Client: The target is a PD(D/E)XK endonuclease domain-containing protein from the Parcubacteria group: MVSKGTQRKGDVAVTRAIASFTEVGWDVALPVSESARYDLIIDTGLELKRVQVKFTSTVEVDLRRIHSNSKGYAIKKYKSKDFDWLYVLKENGDEFLIREDLGGRSTIRPQPKHRLNEEGAAERSATRLEPEGT

The starting design is an 81-residue minibinder: DRRRAAYLIRRLRAVFAYYASRGLRFDPARPLRVRARYVRDDGSVVPYEFEAASEAEAARGILARLRGVPYVSVTFTPVPQ

The two are predicted to dock like this:
Amino acid sequence: MVSKGTQRKGDVAVTRAIASFTEVGWDVALPVSESARYDLIIDTGLELKRVQVKFTSTVEVDLRRIHSNSKGYAIKKYKSKDFDWLYVLKENGDEFLIREDLGGRSTIRPQPKHRLNEEGAAERSATRLEPEGT
Amino acid sequence: DRRRAAYLIRRLRAVFAYYASRGLRFDPARPLRVRARYVRDDGSVVPYEFEAASEAEAARGILARLRGVPYVSVTFTPVPQ
Repeated sequence: MVSKGTQRKGDVAVTRAIASFTEVGWDVALPVSESARYDLIIDTGLELKRVQVKFTSTVEVDLRRIHSNSKGYAIKKYKSKDFDWLYVLKENGDEFLIREDLGGRSTIRPQPKHRLNEEGAAERSATRLEPEGT
Repeated sequence: DRRRAAYLIRRLRAVFAYYASRGLRFDPARPLRVRARYVRDDGSVVPYEFEAASEAEAARGILARLRGVPYVSVTFTPVPQ
């Protein structure tokens, strides 16, 4: 059932994530294992984060995985240790970075506090405390 | 193996697209300098640089050094004239 459009949307989301993380000032690395439960590794200068990347056309992000073999399929969920952060690209172009532990969840709805610009990089409180001029 | 190579090539396409959006495209007349940073299991970093005139050439060079490497970081810059 995976359509060509679905695969292309996932690839677009990865491209956008790389661009956005690079603009934040983070180094982006690629895992070399197909079995990895995350798409990118981000070096913030202080820590390494494993990032899962998702695209959604709805208000919710599906966190279920489908595992198939010759006997059928199973629906599985991510575990807490599978990744550290979730990046979400919505169809309207909005970007979210969710840093909460999502292990065991079937879905997550990105909230305004998760907007990539709203949380900024980890350095927001250290370097951007000045109020914006009026 | 072939599966690891195919997987990494798919991911490298996102990196290639990012640099192309920044105006850094591979061109036979104007190759790019590729800097790959391979992180070994012990956390040490081994940098490797080479020139590539196409995405295929860049991908091949990046793939050549993946043994014992859980992840790789790559960047591209213009070659000085």

Where do they meet?

Consultant: The binder's first helix lies against target helix residues, including D11, T15 and A19, and reaches target L30 and the loop around E34. Its third strand pairs with the target backbone at L30 and V32. All structures and outcomes here are computed predictions of the interface, unsupported by any measurement. Each variant is compared with the best design so far, the template.

Client: What does R10→S do? Binder R10 forms a salt bridge with target D11.

Consultant: The variant ranks far lower. Serine makes no lasting target contact, and binder Y71 slips off target A29. A short, neutral side chain probably cannot replace arginine's reach and charge.

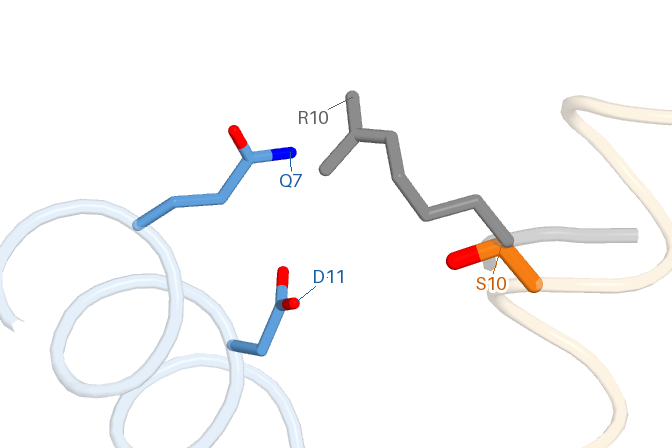
R10→S is shown with the old side chain gray, the new one orange, and target Q7 and D11 blue. Here and below, any dashes link polar atoms that lie close in one sampled model; the text counts only contacts that most of the models share.

Client: And Y7→W, where the helix tyrosine rests on target S33 and E34?

Consultant: The ranking hardly moves, so Y7 stays. Tryptophan also covers target P31 and V32, and binder S73 gains a hydrogen bond to target D27, but the extra contact brings no evident benefit.

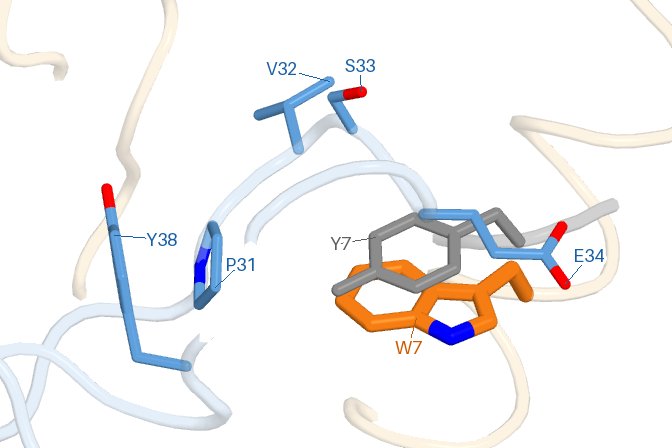
Y7→W appears with target P31, V32, S33 and E34.

Client: How about Y18→F + R37→L + P70→Y? Binder Y18 touches target A19 and T22, R37 in the first strand pairs with target D27, and P70 in the third has a backbone hydrogen bond to target V32.

Consultant: Together they underperform badly in silico. Phenylalanine keeps the packing and position 70 keeps its backbone bond, while leucine loses the salt bridge. With all three changed at once, that loss need not be the cause.

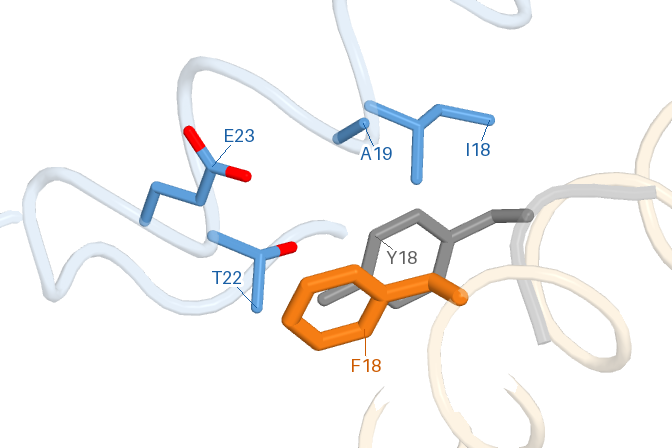
Y18→F is drawn beside target I18, A19, T22 and E23.

Client: What about A14→P, in the helix against target T15?

Consultant: It ranks far higher and becomes the template. Proline meets both target V14 and T15. Binder R11 also shifts from target L30 to P31 and hydrogen-bonds to the backbone of target Y38 and D39. Proline usually strains a helix, but here its compact ring may fit the surface or adjust how the helix sits.

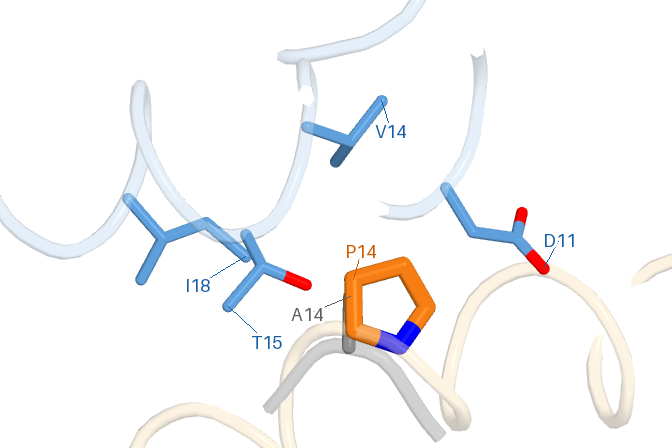
A14→P is shown with target D11, V14, T15 and I18.

Client: Then R11→D? Besides those contacts, binder R11 has a salt bridge with target D39.

Consultant: That ranks far lower, with no reliably predicted binding arrangement. Aspartate is much shorter and would bring negative charge toward target D39, so lost reach and repulsion are both plausible.

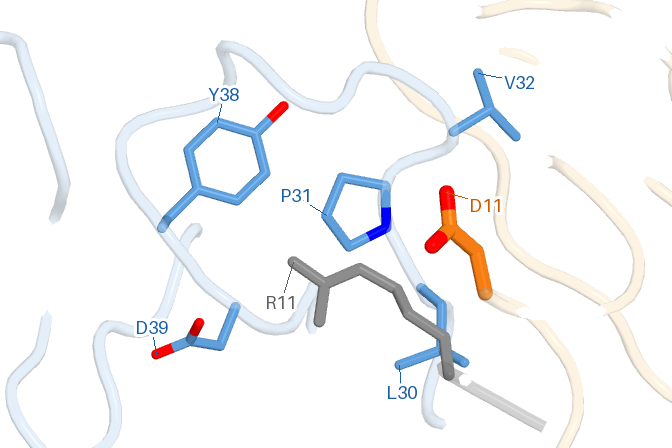
R11→D appears among target L30, P31, V32, Y38 and D39.

Client: What does P70→A do on its own, at the backbone bond to target V32?

Consultant: It outperforms the template in silico and is carried forward. The bond persists, binder V69 now meets target V32, and binder Y71 regains target A29, though binder R11 and S73 each lose a hydrogen bond. Replacing the rigid ring with a small side chain may let the strand settle better.

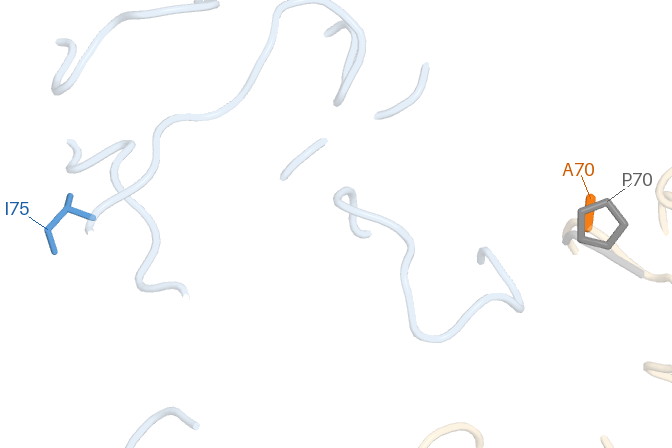
P70→A is drawn with target I75.

Client: Consider R4→Y + Y18→R + Y71→W. In the helix, R4 grazes target V32 and E34, and Y18 lies on target I18, A19 and T22. In the strand, Y71 covers target A29 and I41.

Consultant: The combination ranks far lower. Its placement on the target is too uncertain to read contacts from. Charge at binder position 18 or bulk at 71 could disturb the packing, but neither is isolated.

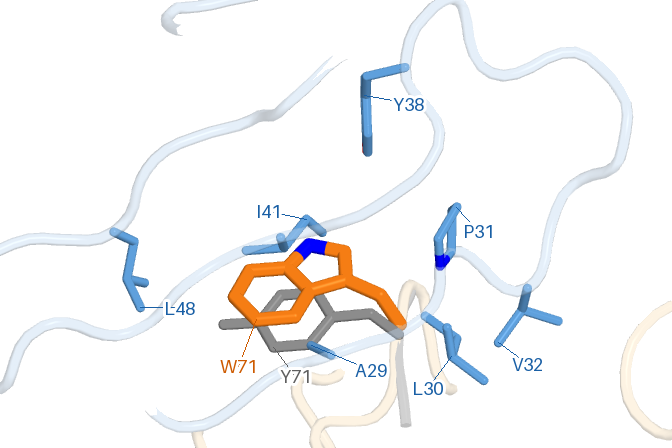
Y71→W is shown with target residues including A29, I41 and L48.

Client: And L12→Q + A17→G + L66→F? Helix residue L12 sits on target L30, A17 brushes target T15, and loop residue L66 leans on target V32.

Consultant: This underperforms heavily in silico, and no dependable complex emerges. Glutamine makes a hydrophobic contact polar, glycine tends to loosen helices, and phenylalanine needs more room. Any of these might contribute.

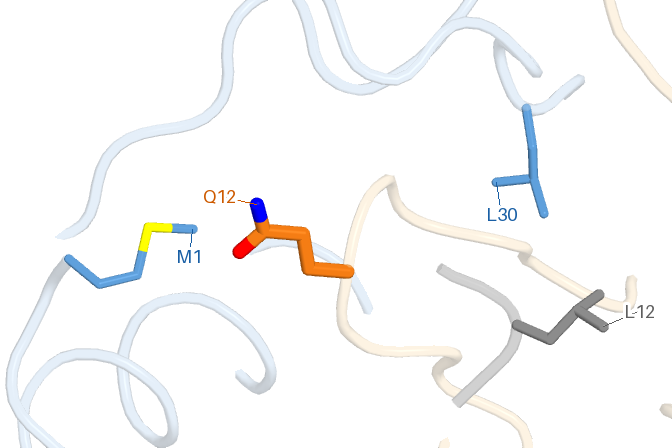
L12→Q is overlaid on the template's pose, with target M1 and L30.

Client: What of R4→Y + L8→V + Y18→H? Binder R4 skims target V32 and E34, L8 touches target V32, and Y18 covers target I18, A19 and T22.

Consultant: It ranks lower. Binder Y4 hydrogen-bonds to the target V32 backbone and rests on target E34, but V8 has no stable contact and H18 loses target T22. Reduced packing from the smaller side chains may outweigh the additions.

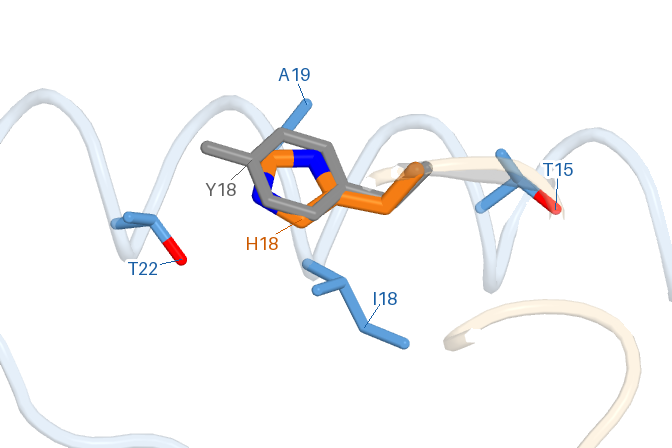
Y18→H appears beside target T15, I18, A19 and T22.

Client: How does S73→G fare? This strand serine lies against target A29.

Consultant: It comes out about level, and S73 stays. Glycine only brushes target V28 and A29, and binder Y7 loses target S33. The serine side chain seems to contribute little in this template.

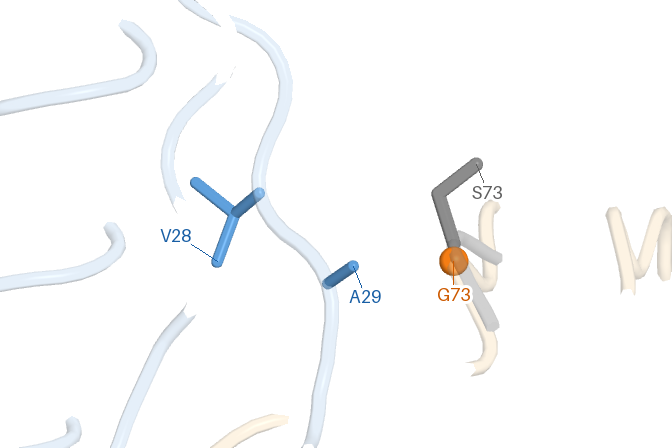
S73→G is shown with target V28 and A29.

Client: And R11→M + L66→A + V72→I? In this template, binder R11 only lightly touches target L30, Y38 and D39. Binder L66 meets target V32, and V72 pairs with the target L30 backbone.

Consultant: The set ranks far lower. Methionine settles on target L30, and isoleucine keeps the backbone bond while adding target V32, which alanine now hardly reaches. Losing arginine's polar tip or leucine's bulk could be costly, but their effects cannot be separated.

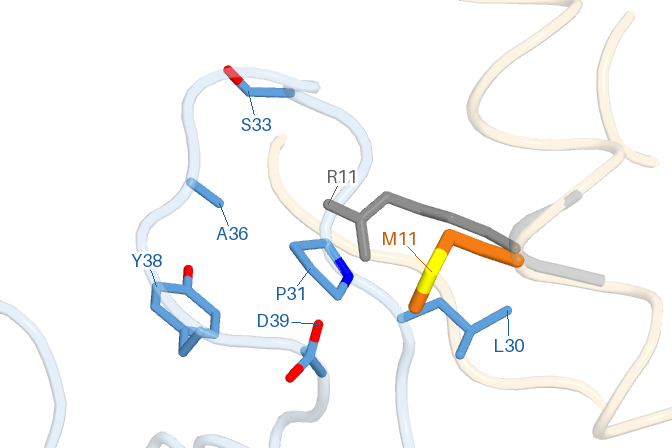
R11→M is drawn with target residues including L30, P31, Y38 and D39.

Client: What about P14→I + A17→E + A70→V? Binder P14 sits on target V14 and T15, A17 grazes target T15, and A70 bonds to the target V32 backbone.

Consultant: It underperforms by a wide margin in silico. Isoleucine keeps proline's contacts and adds target D11, which also gains a salt bridge with binder R10. Valine keeps the backbone bond, and glutamate finds no steady partner. These contacts do not explain the drop.

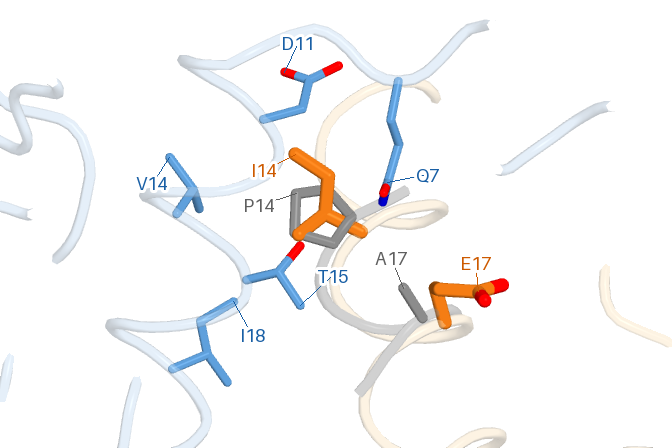
P14→I + A17→E appear with target Q7, D11, V14, T15 and I18.

Client: How about L8→M + R22→L + Y71→R? Binder L8 touches target V32, helix residue R22 has no regular target contact, and Y71 lies on target A29 and I41.

Consultant: This ranks higher, and all three substitutions enter the template. Methionine spans target L30 and V32, binder R71 extends the packing to target L48, and L22 still lacks a partner. Binder R11 gains hydrogen bonds to the backbone of target V32 and S33, and binder S73 gains one to target D27. Long, flexible side chains may follow this hydrophobic surface better, though no single substitution can take the credit.

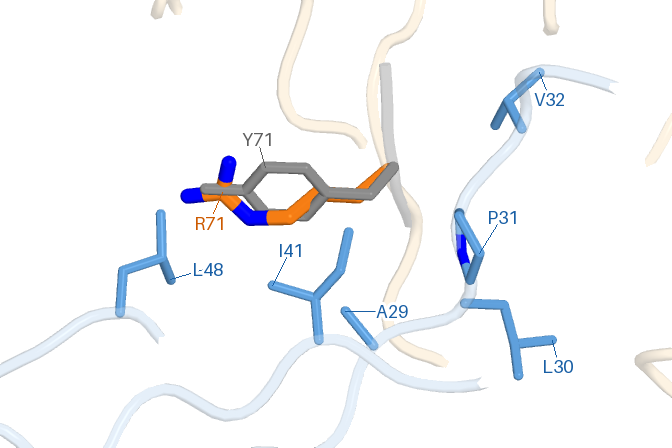
Y71→R is shown with target residues including A29, I41 and L48.

Client: And A70→Q, at the backbone bond to target V32?

Consultant: The ranking is essentially unchanged, so alanine remains. Glutamine makes the same bond, suggesting that this position works mainly through its backbone.

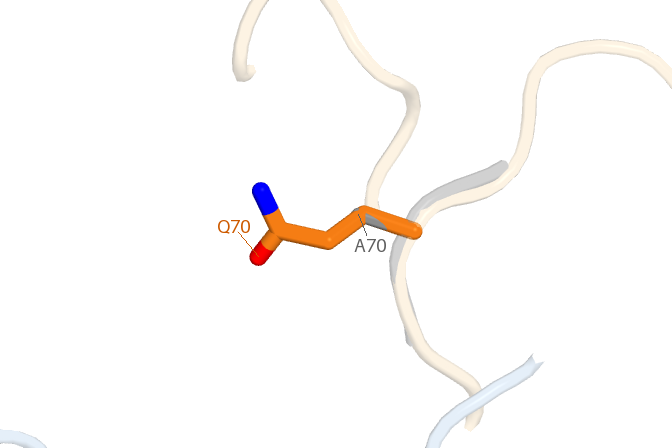
A70→Q is shown with no target residue near enough to draw.

Client: What does V72→N do? That valine pairs backbone to backbone with target L30.

Consultant: It ranks far lower, and the binder cannot be placed with confidence. Asparagine has the same backbone groups, but it is polar and less inclined to form strands. Valine probably helps hold the strand in shape for pairing.

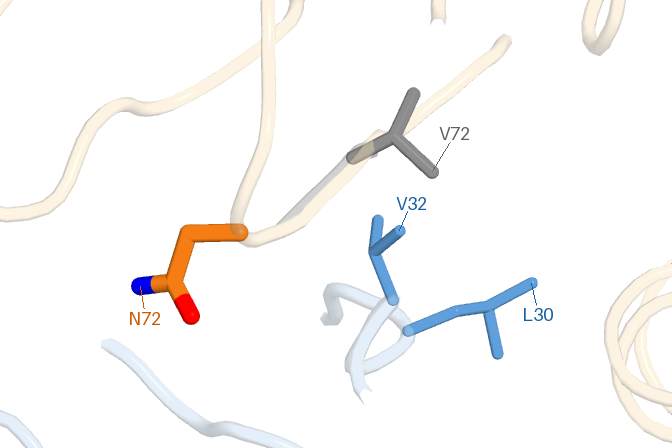
V72→N is superimposed on the template's pose, with target L30 and V32.

Client: Consider L12→F + V15→P + R37→A. Binder L12 and V15 both press on target L30, and R37 has its salt bridge with target D27.

Consultant: The variant underperforms severely in silico, leaving no trustworthy pose. A second proline beside binder P14 might distort the helix, and phenylalanine might crowd target L30, but the cause is unresolved.

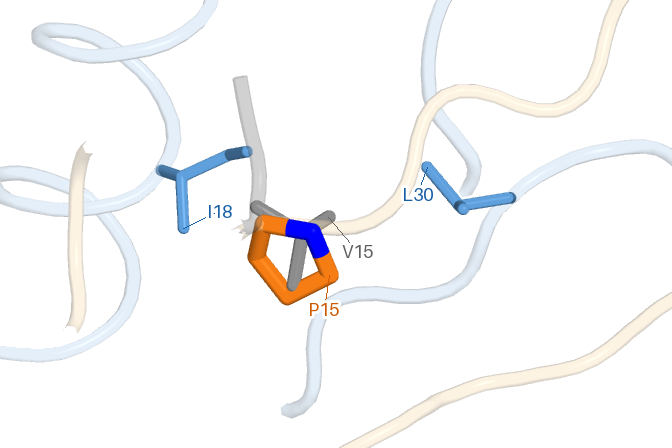
V15→P is laid onto the template's pose, with target I18 and L30.

Client: What about R37→T alone, at that salt bridge with target D27?

Consultant: It ranks about the same, and R37 stays. Threonine makes no persistent target contact, so the bridge appears dispensable here. That cautions against blaming its loss for the earlier results involving this position.

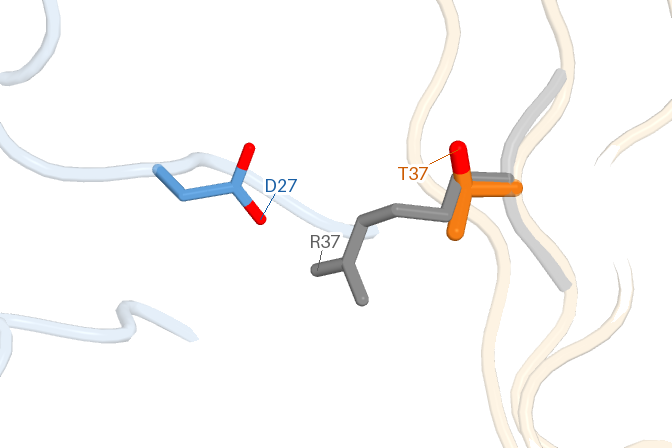
R37→T is drawn beside target D27.

Client: Which design is best overall?

Consultant: The one carrying L8→M + A14→P + R22→L + P70→A + Y71→R. It ranks far higher than the start and has a confidently predicted interface. Its sequence is: DRRRAAYMIRRLRPVFAYYASLGLRFDPARPLRVRARYVRDDGSVVPYEFEAASEAEAARGILARLRGVARVSVTFTPVPQ

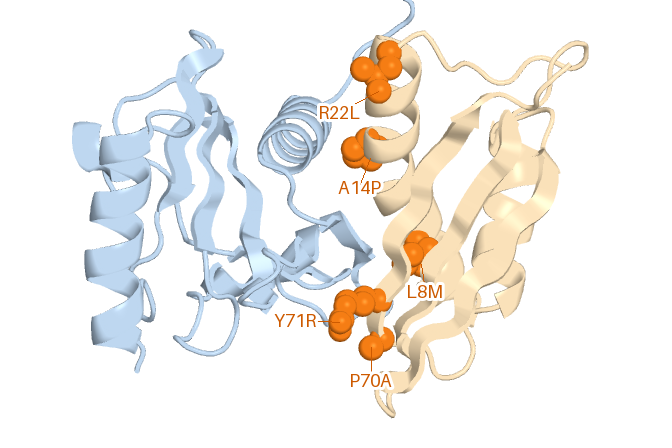
The whole complex shows the target in pale blue, the binder in pale orange, and side chains that differ from the start as orange spheres.

Client: So what does this target want from a binder?

Consultant: The predictions favor hydrophobic cover for target L30 and V32, supplied by binder M8, L12, V15, L66 and V69. Beside it, they favor a strand that pairs with the target backbone through binder positions 70 and 72. Alanine or glutamine suits 70, while 72 seems to need a hydrophobic strand former such as valine. The long side chain of binder R71 reaches target A29, I41 and L48, although its individual benefit is unknown.

Along the binder helix, the predictions favor proline at 14 against target V14 and T15, and retain an aromatic ring at 18 over target I18 and A19. They favor arginine at 11, hydrogen-bonding to the target backbone from P31 to S33. Arginine also beats serine at 10, though its starting salt bridge is not a steady feature of the best design.

The clearest things to avoid in silico are serine at binder position 10, an acidic residue at 11 and asparagine at 72. Combinations that disturb binder L12, V15, Y18 or L66 also rank lower, with the blame unassigned. Binder positions 7, 37 and 73 tolerate the single substitutions tried, so an added or missing contact alone is a poor guide to the predicted result.